# Nanobody substitutions against an Aliarcobacter LprI family protein

A methionine sits in a loop of the target, just ahead of an arginine and a pair of glycines, offering a flexible, greasy side chain to any binder that reaches it. The target is a lysozyme inhibitor LprI family protein from Aliarcobacter, possibly one domain of it, and the binder is a nanobody. All structures and binding effects here are calculated estimates, which only experiments could confirm.

Target sequence: MNRNILILGFTFLIATSSYALDCENAMDTYSLKECAKIDYDKADKKLNKTYKQVMSLLDDEGKELLKKSQRAWITFRDLNAEFQSDSMRGGTGQGLIYTSILTEMTIEREKELSIKLNQ

Starting nanobody: QVQLVESGGGLVQAGGSLRLSCAASGFTSIIIYARWYRQAPGKEREWVAAINRFSGITYYADSVKGRFTISRDNAKNTVYLQMNSLKPEDTAVYYCNVLALVNPDTFESYWGQGTQVTVSA

Co-folded model of the target and the binder:
Amino acid sequence: MNRNILILGFTFLIATSSYALDCENAMDTYSLKECAKIDYDKADKKLNKTYKQVMSLLDDEGKELLKKSQRAWITFRDLNAEFQSDSMRGGTGQGLIYTSILTEMTIEREKELSIKLNQ
Amino acid sequence: QVQLVESGGGLVQAGGSLRLSCAASGFTSIIIYARWYRQAPGKEREWVAAINRFSGITYYADSVKGRFTISRDNAKNTVYLQMNSLKPEDTAVYYCNVLALVNPDTFESYWGQGTQVTVSA
Repeated sequence: MNRNILILGFTFLIATSSYALDCENAMDTYSLKECAKIDYDKADKKLNKTYKQVMSLLDDEGKELLKKSQRAWITFRDLNAEFQSDSMRGGTGQGLIYTSILTEMTIEREKELSIKLNQ
Repeated sequence: QVQLVESGGGLVQAGGSLRLSCAASGFTSIIIYARWYRQAPGKEREWVAAINRFSGITYYADSVKGRFTISRDNAKNTVYLQMNSLKPEDTAVYYCNVLALVNPDTFESYWGQGTQVTVSA
């Protein structure tokens, strides 16, 4: 029956899927936006880790100040990324700039909070 | 009007360092990515490093990781490749590439003319 041929075809499909995303050479909007999202998720994960570590060092008043400052920072981050990407309003390229700005701000916020870990 | 000018290539002994520059001028579009490629005699061009000009995130080919550093100076519209611990196999013409958003939906790729790096044993 064709079961062995399907297994070989399925193995062929696995090989082609390992080729799917090439962030080093990508030139298309879909790949570039996916790669930028991966970079953002890494930066966000690191910031969340640092935030939790700093939170664990603080008394109740310090915890509340950090929580308030983080909420304000998130609001500013999103508005700033929207403003900085607005020249490409209405196009698929806007999201790439938006996500890239979010990433830069998230990296800088993580560095800023991490100072508390070395005090 | 759009120009990419590479500089900083030359002859260096193995173990030495060079800093390549890629100066962009005349762009009315938004540069998102800058990349370095290289092509050795008789070989296909290969990717070396990349940077997102907004996020600052960098990428490196395995062959140069830990030895090369890509960086940007957005005020000068310039991208750099710091090459340390150079090896003879790094000998190539190095090309700057930028990927620019020319309208909200369209990317275009631009290439410099290249700069020669020669690493002697």

Numbering is sequential along each chain, not by an antibody scheme. The methionine is target M88. Beside its loop lies a helix carrying L96, I97, S100 and T103, and the site extends across helical L32 and D39 to a loop from C23 to M27. Each mutant is made from, and compared with, the working design, meaning the best one so far.

## R35H, N103M and P104T

Binder R35, in CDR1, hydrogen-bonds to the backbone of target E24 and A26 and lies against N25. In CDR3, N103 grazes target M88, while P104 rests on it and makes backbone hydrogen bonds with target T92 and G93.

The mutant is a poorer predicted binder. H35 only brushes target E24, M103 has no stable contact, and T104 keeps M88 and G93 but loses T92. Histidine is probably too short to replace arginine's hydrogen bonds, although the substitutions cannot be judged separately.

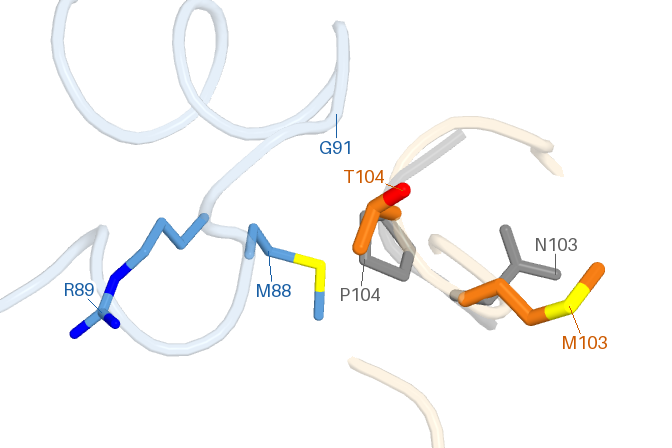
P104T and N103M near target M88, R89 and G91, with old side chains gray, new ones orange and target residues blue. Dashes in these pictures mark polar contacts in a single prediction; some don't hold up in repeat predictions, and the text doesn't count them.

## R35A, S55R and Y59K

Binder R35 is changed again, along with CDR2 residues S55, which sits against target S100 and T103, and Y59, which hydrogen-bonds to target D39.

This combination ranks far lower, and the calculation finds no reliable placement for it. Alanine cannot make arginine's side-chain hydrogen bonds, and arginine may crowd the serine's place, but the cause is unresolved.

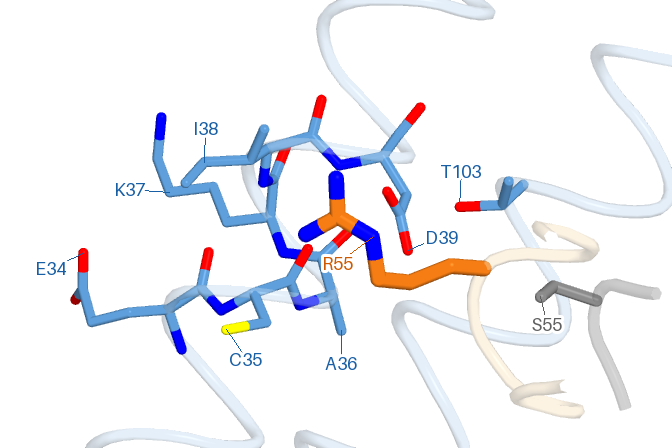
S55R, laid onto the earlier design's pose, near target C35, A36, D39 and T103.

## Y33L, S55H and L99W

Binder Y33 in CDR1 touches target L32 and L96, S55 touches target S100 and T103, and L99 in CDR3 touches target M27 and L32.

The set is predicted to be strongly deleterious. Its binding geometry is too uncertain for contacts to be read, though large rings at 55 and 99 may be hard to accommodate.

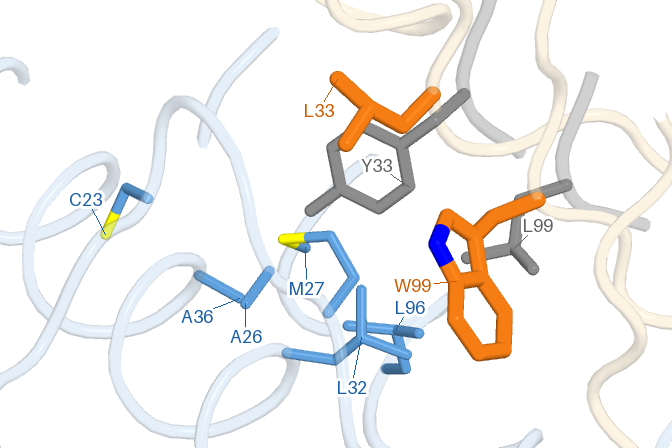
L99W and Y33L with target M27, L32, A36 and L96.

## N52R

Binder N52, in CDR2, hydrogen-bonds to target S100.

Arginine is disfavored by the calculation. It forms a salt bridge with target D39 and touches C35, but the S100 hydrogen bond goes, and binder I32 and F54 lose target I97. The long side chain seems to unsettle its neighbors, so an attractive charge pair need not be a net gain.

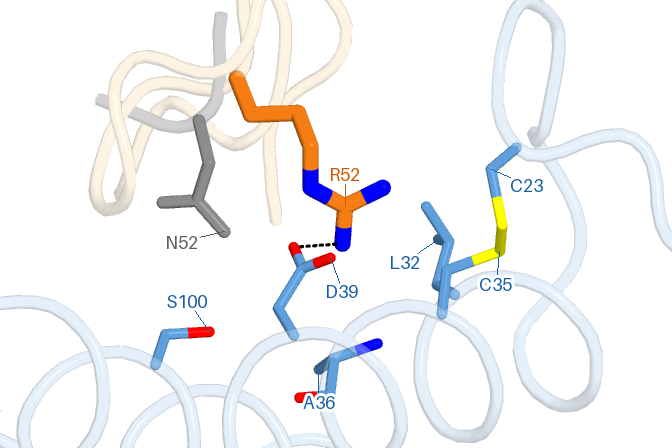
N52R among target C35, D39 and S100.

## F107V

Binder F107, in CDR3, lays its ring against target T29, L32 and L96.

Valine is predicted to be beneficial, and this mutant becomes the working design. V107 touches target M27 and L32, while binder D105 loses a hydrogen bond to target T92. A compact hydrophobic group may fit here more easily than a ring, even though it reaches less of the target.

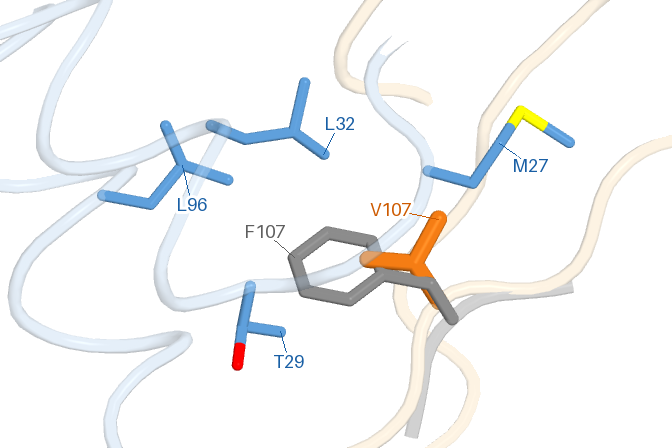
F107V beside target M27, T29, L32 and L96.

## I32F

Binder I32, in CDR1, contacts target L96 and I97.

The mutant ranks lower. F32 keeps target L96 but exchanges I97 for L32. Both side chains are hydrophobic, so shape is the likely difference, with the ring perhaps too large for this spot on the helix.

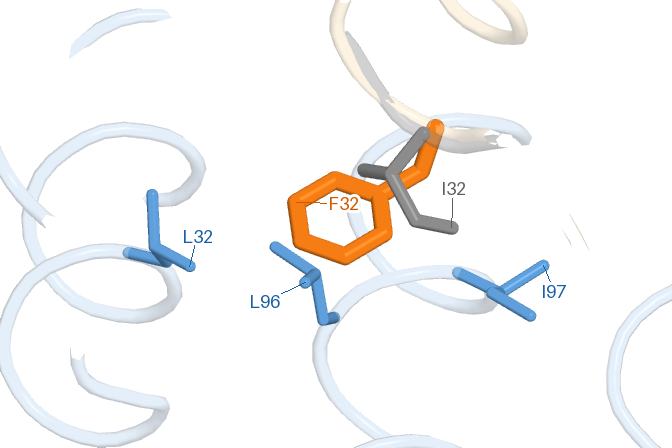
I32F with target L32, L96 and I97.

## S55R, I57R and S109T

In CDR2, binder S55 meets target S100 and T103, and I57 meets target D39, T103 and I107. Binder S109, in CDR3, touches target M27.

The result is a much poorer predicted binder, with no dependable model of the complex. Target D39 and E104 might seem to invite arginines, but bulk and repulsion between the new charges could outweigh that attraction.

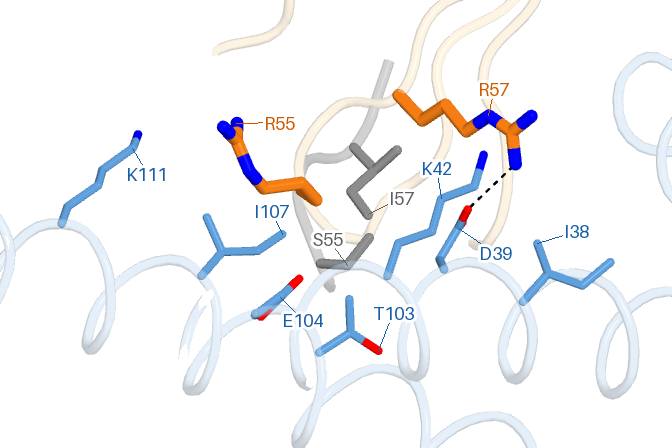
I57R and S55R near target D39, T103, E104 and I107.

## Y33F

In the working design, binder Y33 rests against target L32.

Removing its hydroxyl is predicted to be neutral, and tyrosine stays. F33 holds the same contact, although binder I32 loses target L96. The ring appears to matter more than the hydroxyl.

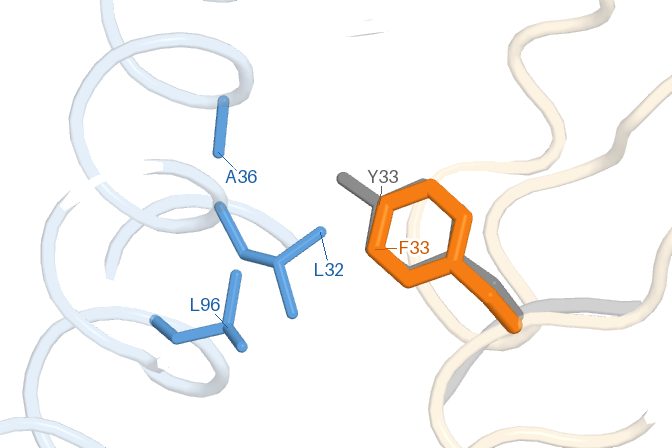
Y33F near target L32, A36 and L96.

## D105N

Binder D105, in CDR3, hydrogen-bonds to the backbone of target T92.

The amide is predicted to be harmless but no better, so it is not kept. N105 makes the same bond, suggesting that the negative charge is dispensable.

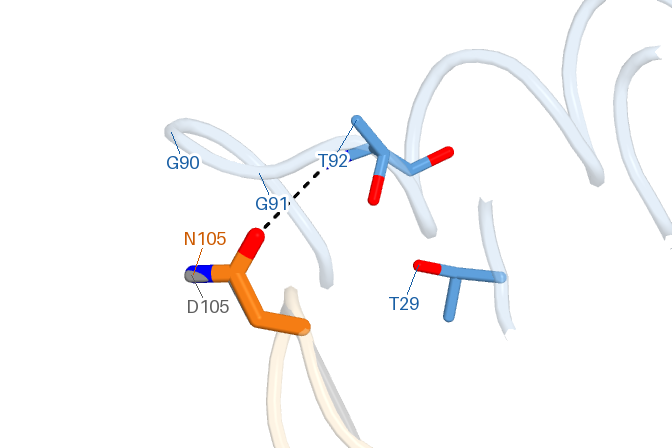
D105N beside target T29, G90, G91 and T92.

## S109R

Binder S109 lies against target M27.

The mutant ranks about level with the working design, which is retained. R109 still touches target M27, while binder L99 loses it. The position evidently has room for a long, charged side chain but gains nothing from it.

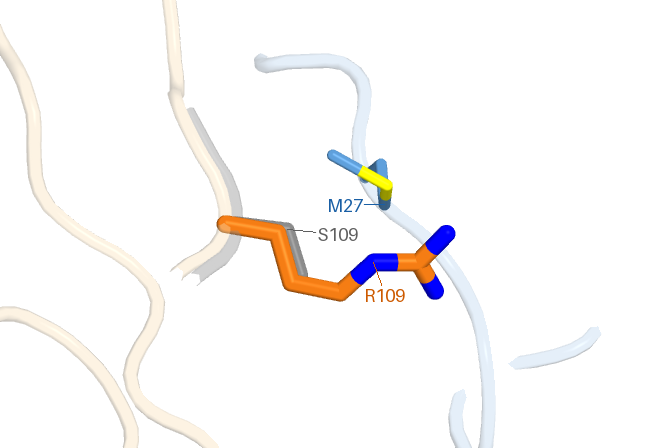
S109R next to target M27.

## T106Y

Binder T106, in CDR3, only skims target T29.

The calculation has no real preference, and threonine remains. Y106 is just as marginal a contact, and binder V107 loses target M27. The added ring probably finds little surface to cover.

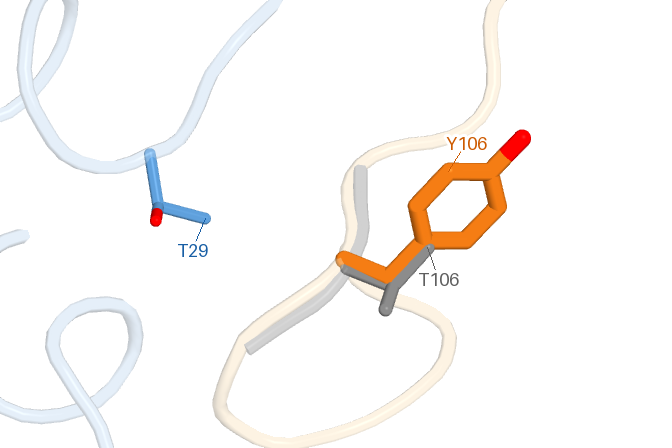
T106Y near target T29.

## S55T

Binder S55 sits against target S100 and T103.

Adding a methyl group is predicted to be harmful. T55 touches target T103 and E104 instead, binder N52 loses its hydrogen bond to target S100, and binder I30 loses target I97. This suggests a tight space, consistent with the earlier mutants carrying arginine or histidine here.

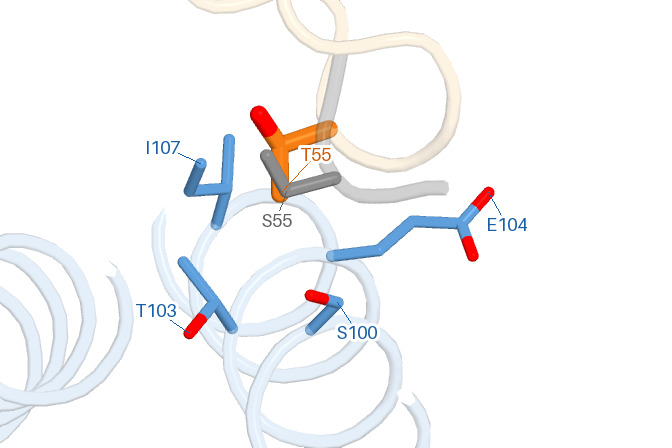
S55T with target S100, T103, E104 and I107.

## R53L

Binder R53, in CDR2, has no persistent contact with the target.

Leucine is favored by the calculation and joins V107 in the working design. L53 makes no stable contact either, though the backbone of binder D105 gains a hydrogen bond to target T29. The contacts do not really explain the gain, which might reflect altered loop shape or charge.

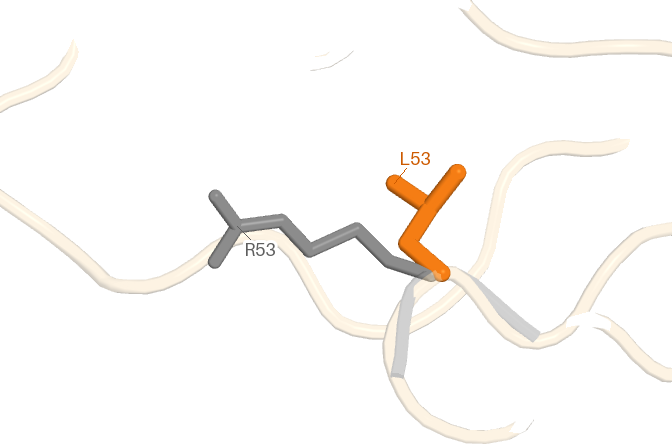
R53L, with no target residue close enough to be drawn.

## N103M

Binder N103, which grazes target M88, is now substituted on its own.

The change is predicted to be neutral and is set aside. M103 also only grazes target M88, while the backbone bonds from binder P104 to target T92 and from binder D105 to target T29 disappear. This hints that R35H or P104T caused the first mutant's decline, although the background has since changed.

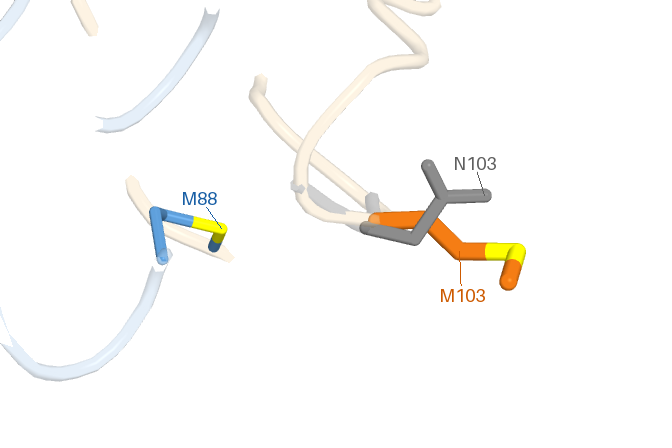
N103M beside target M88.

## Y33A, S55L and L101I

Binder Y33 touches target L32, S55 touches target S100 and T103, and L101 in CDR3 touches target M88, G93 and I97.

The mutant is heavily disfavored, and no trustworthy arrangement of the complex emerges. Enlarging S55 is again a suspect, but losing the ring at 33 or moving the branch point at 101 could also contribute.

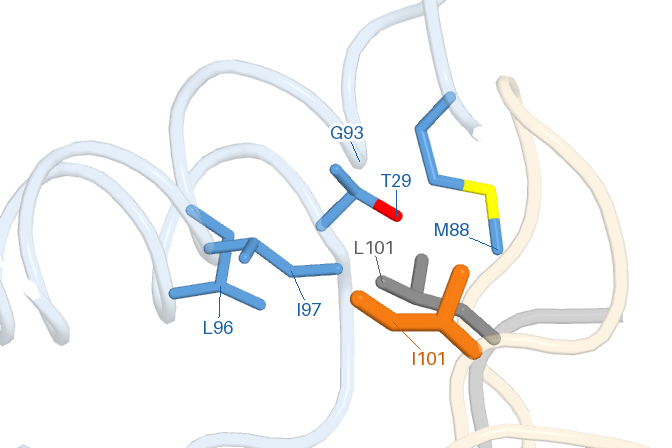
L101I among target M88, G93, L96 and I97.

## I32V, F54I and I57V

Binder I32 contacts target L96 and I97. In CDR2, F54 contacts target I97 and I101, and I57 contacts target D39, T103 and I107.

The mutant is a better predicted binder, and all three substitutions are carried forward. V32 keeps target L96, I54 touches I97, S100 and I101, and V57 keeps only D39. Binder P104 also gains target R89. Smaller hydrophobic groups may let the loops settle against the helices, but no single substitution can be credited.

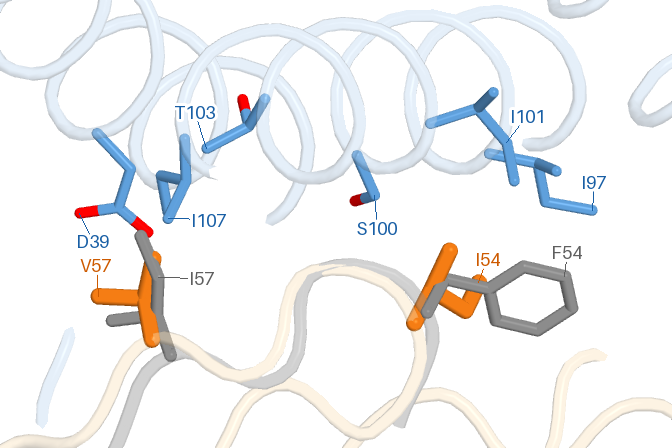
F54I and I57V with target D39, I97, S100, I101, T103 and I107.

## I30V

Binder I30, in CDR1, touches target M88 and I97.

The ranking is essentially unchanged, and isoleucine stays. V30 preserves both contacts, so the extra carbon seems unimportant.

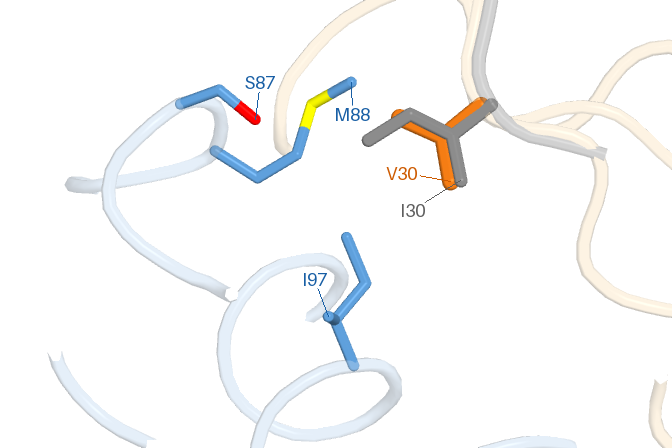
I30V near target S87, M88 and I97.

## N52Y

Binder N52 still hydrogen-bonds to target S100.

Tyrosine is predicted to be deleterious. Y52 gives up target S100, instead touching L32 and A36 and hydrogen-bonding to the L32 backbone. Binder R35 and Y37 lose part of their hold on the target's C23 to N25 stretch. As with arginine, a larger residue appears to gain contacts at its neighbors' expense.

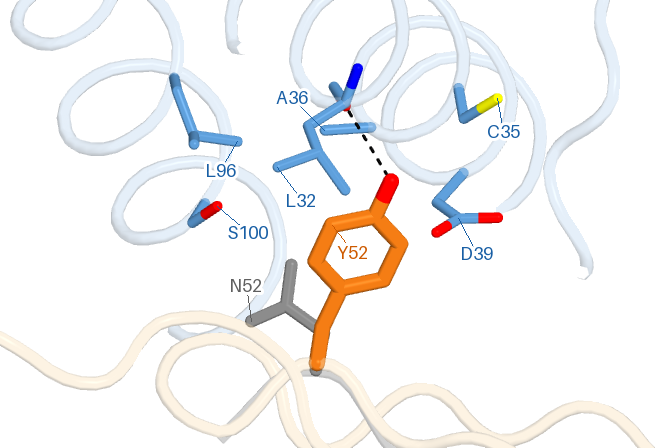
N52Y among target L32, A36, D39 and S100.

## The final design

The best design overall carries I32V, R53L, F54I, I57V and F107V. It ranks far higher than the starting nanobody, and its interface is predicted with confidence.

Final nanobody: QVQLVESGGGLVQAGGSLRLSCAASGFTSIIVYARWYRQAPGKEREWVAAINLISGVTYYADSVKGRFTISRDNAKNTVYLQMNSLKPEDTAVYYCNVLALVNPDTVESYWGQGTQVTVSA

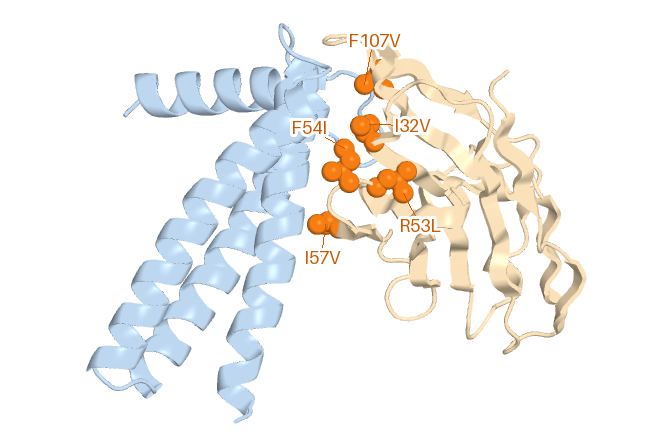
The final complex, with the target pale blue, the binder pale orange and side chains that differ from the start as orange spheres.

## What this target wants

The predictions favor compact hydrophobic side chains over the target's nonpolar surface. Binder I30, L101 and P104 gather around target M88, V32 and I54 cover target L96, I97 and I101, and L99 and V107 meet target M27 and L32. An aromatic ring at binder 33 also suits target L32, and leucine is preferred to arginine at binder 53.

Polar contacts frame that surface. Binder R35 and framework Y37 hydrogen-bond to the target's C23 to A26 stretch, N52 to target S100, and Y59 to target D39, with V57 alongside. Binder P104 and D105 bond to the target backbone at T92 and G93. Of these hydrogen-bonding positions, only 52 and 105 are tested alone, and 105 accepts either aspartate or asparagine.

The calculations argue against enlarging binder N52 or S55, and against phenylalanine at 32 or 107. Extra bulk at 103, 106 or 109 is tolerated without predicted benefit, and a new salt bridge or hydrogen bond is not favored when it displaces the contacts around it.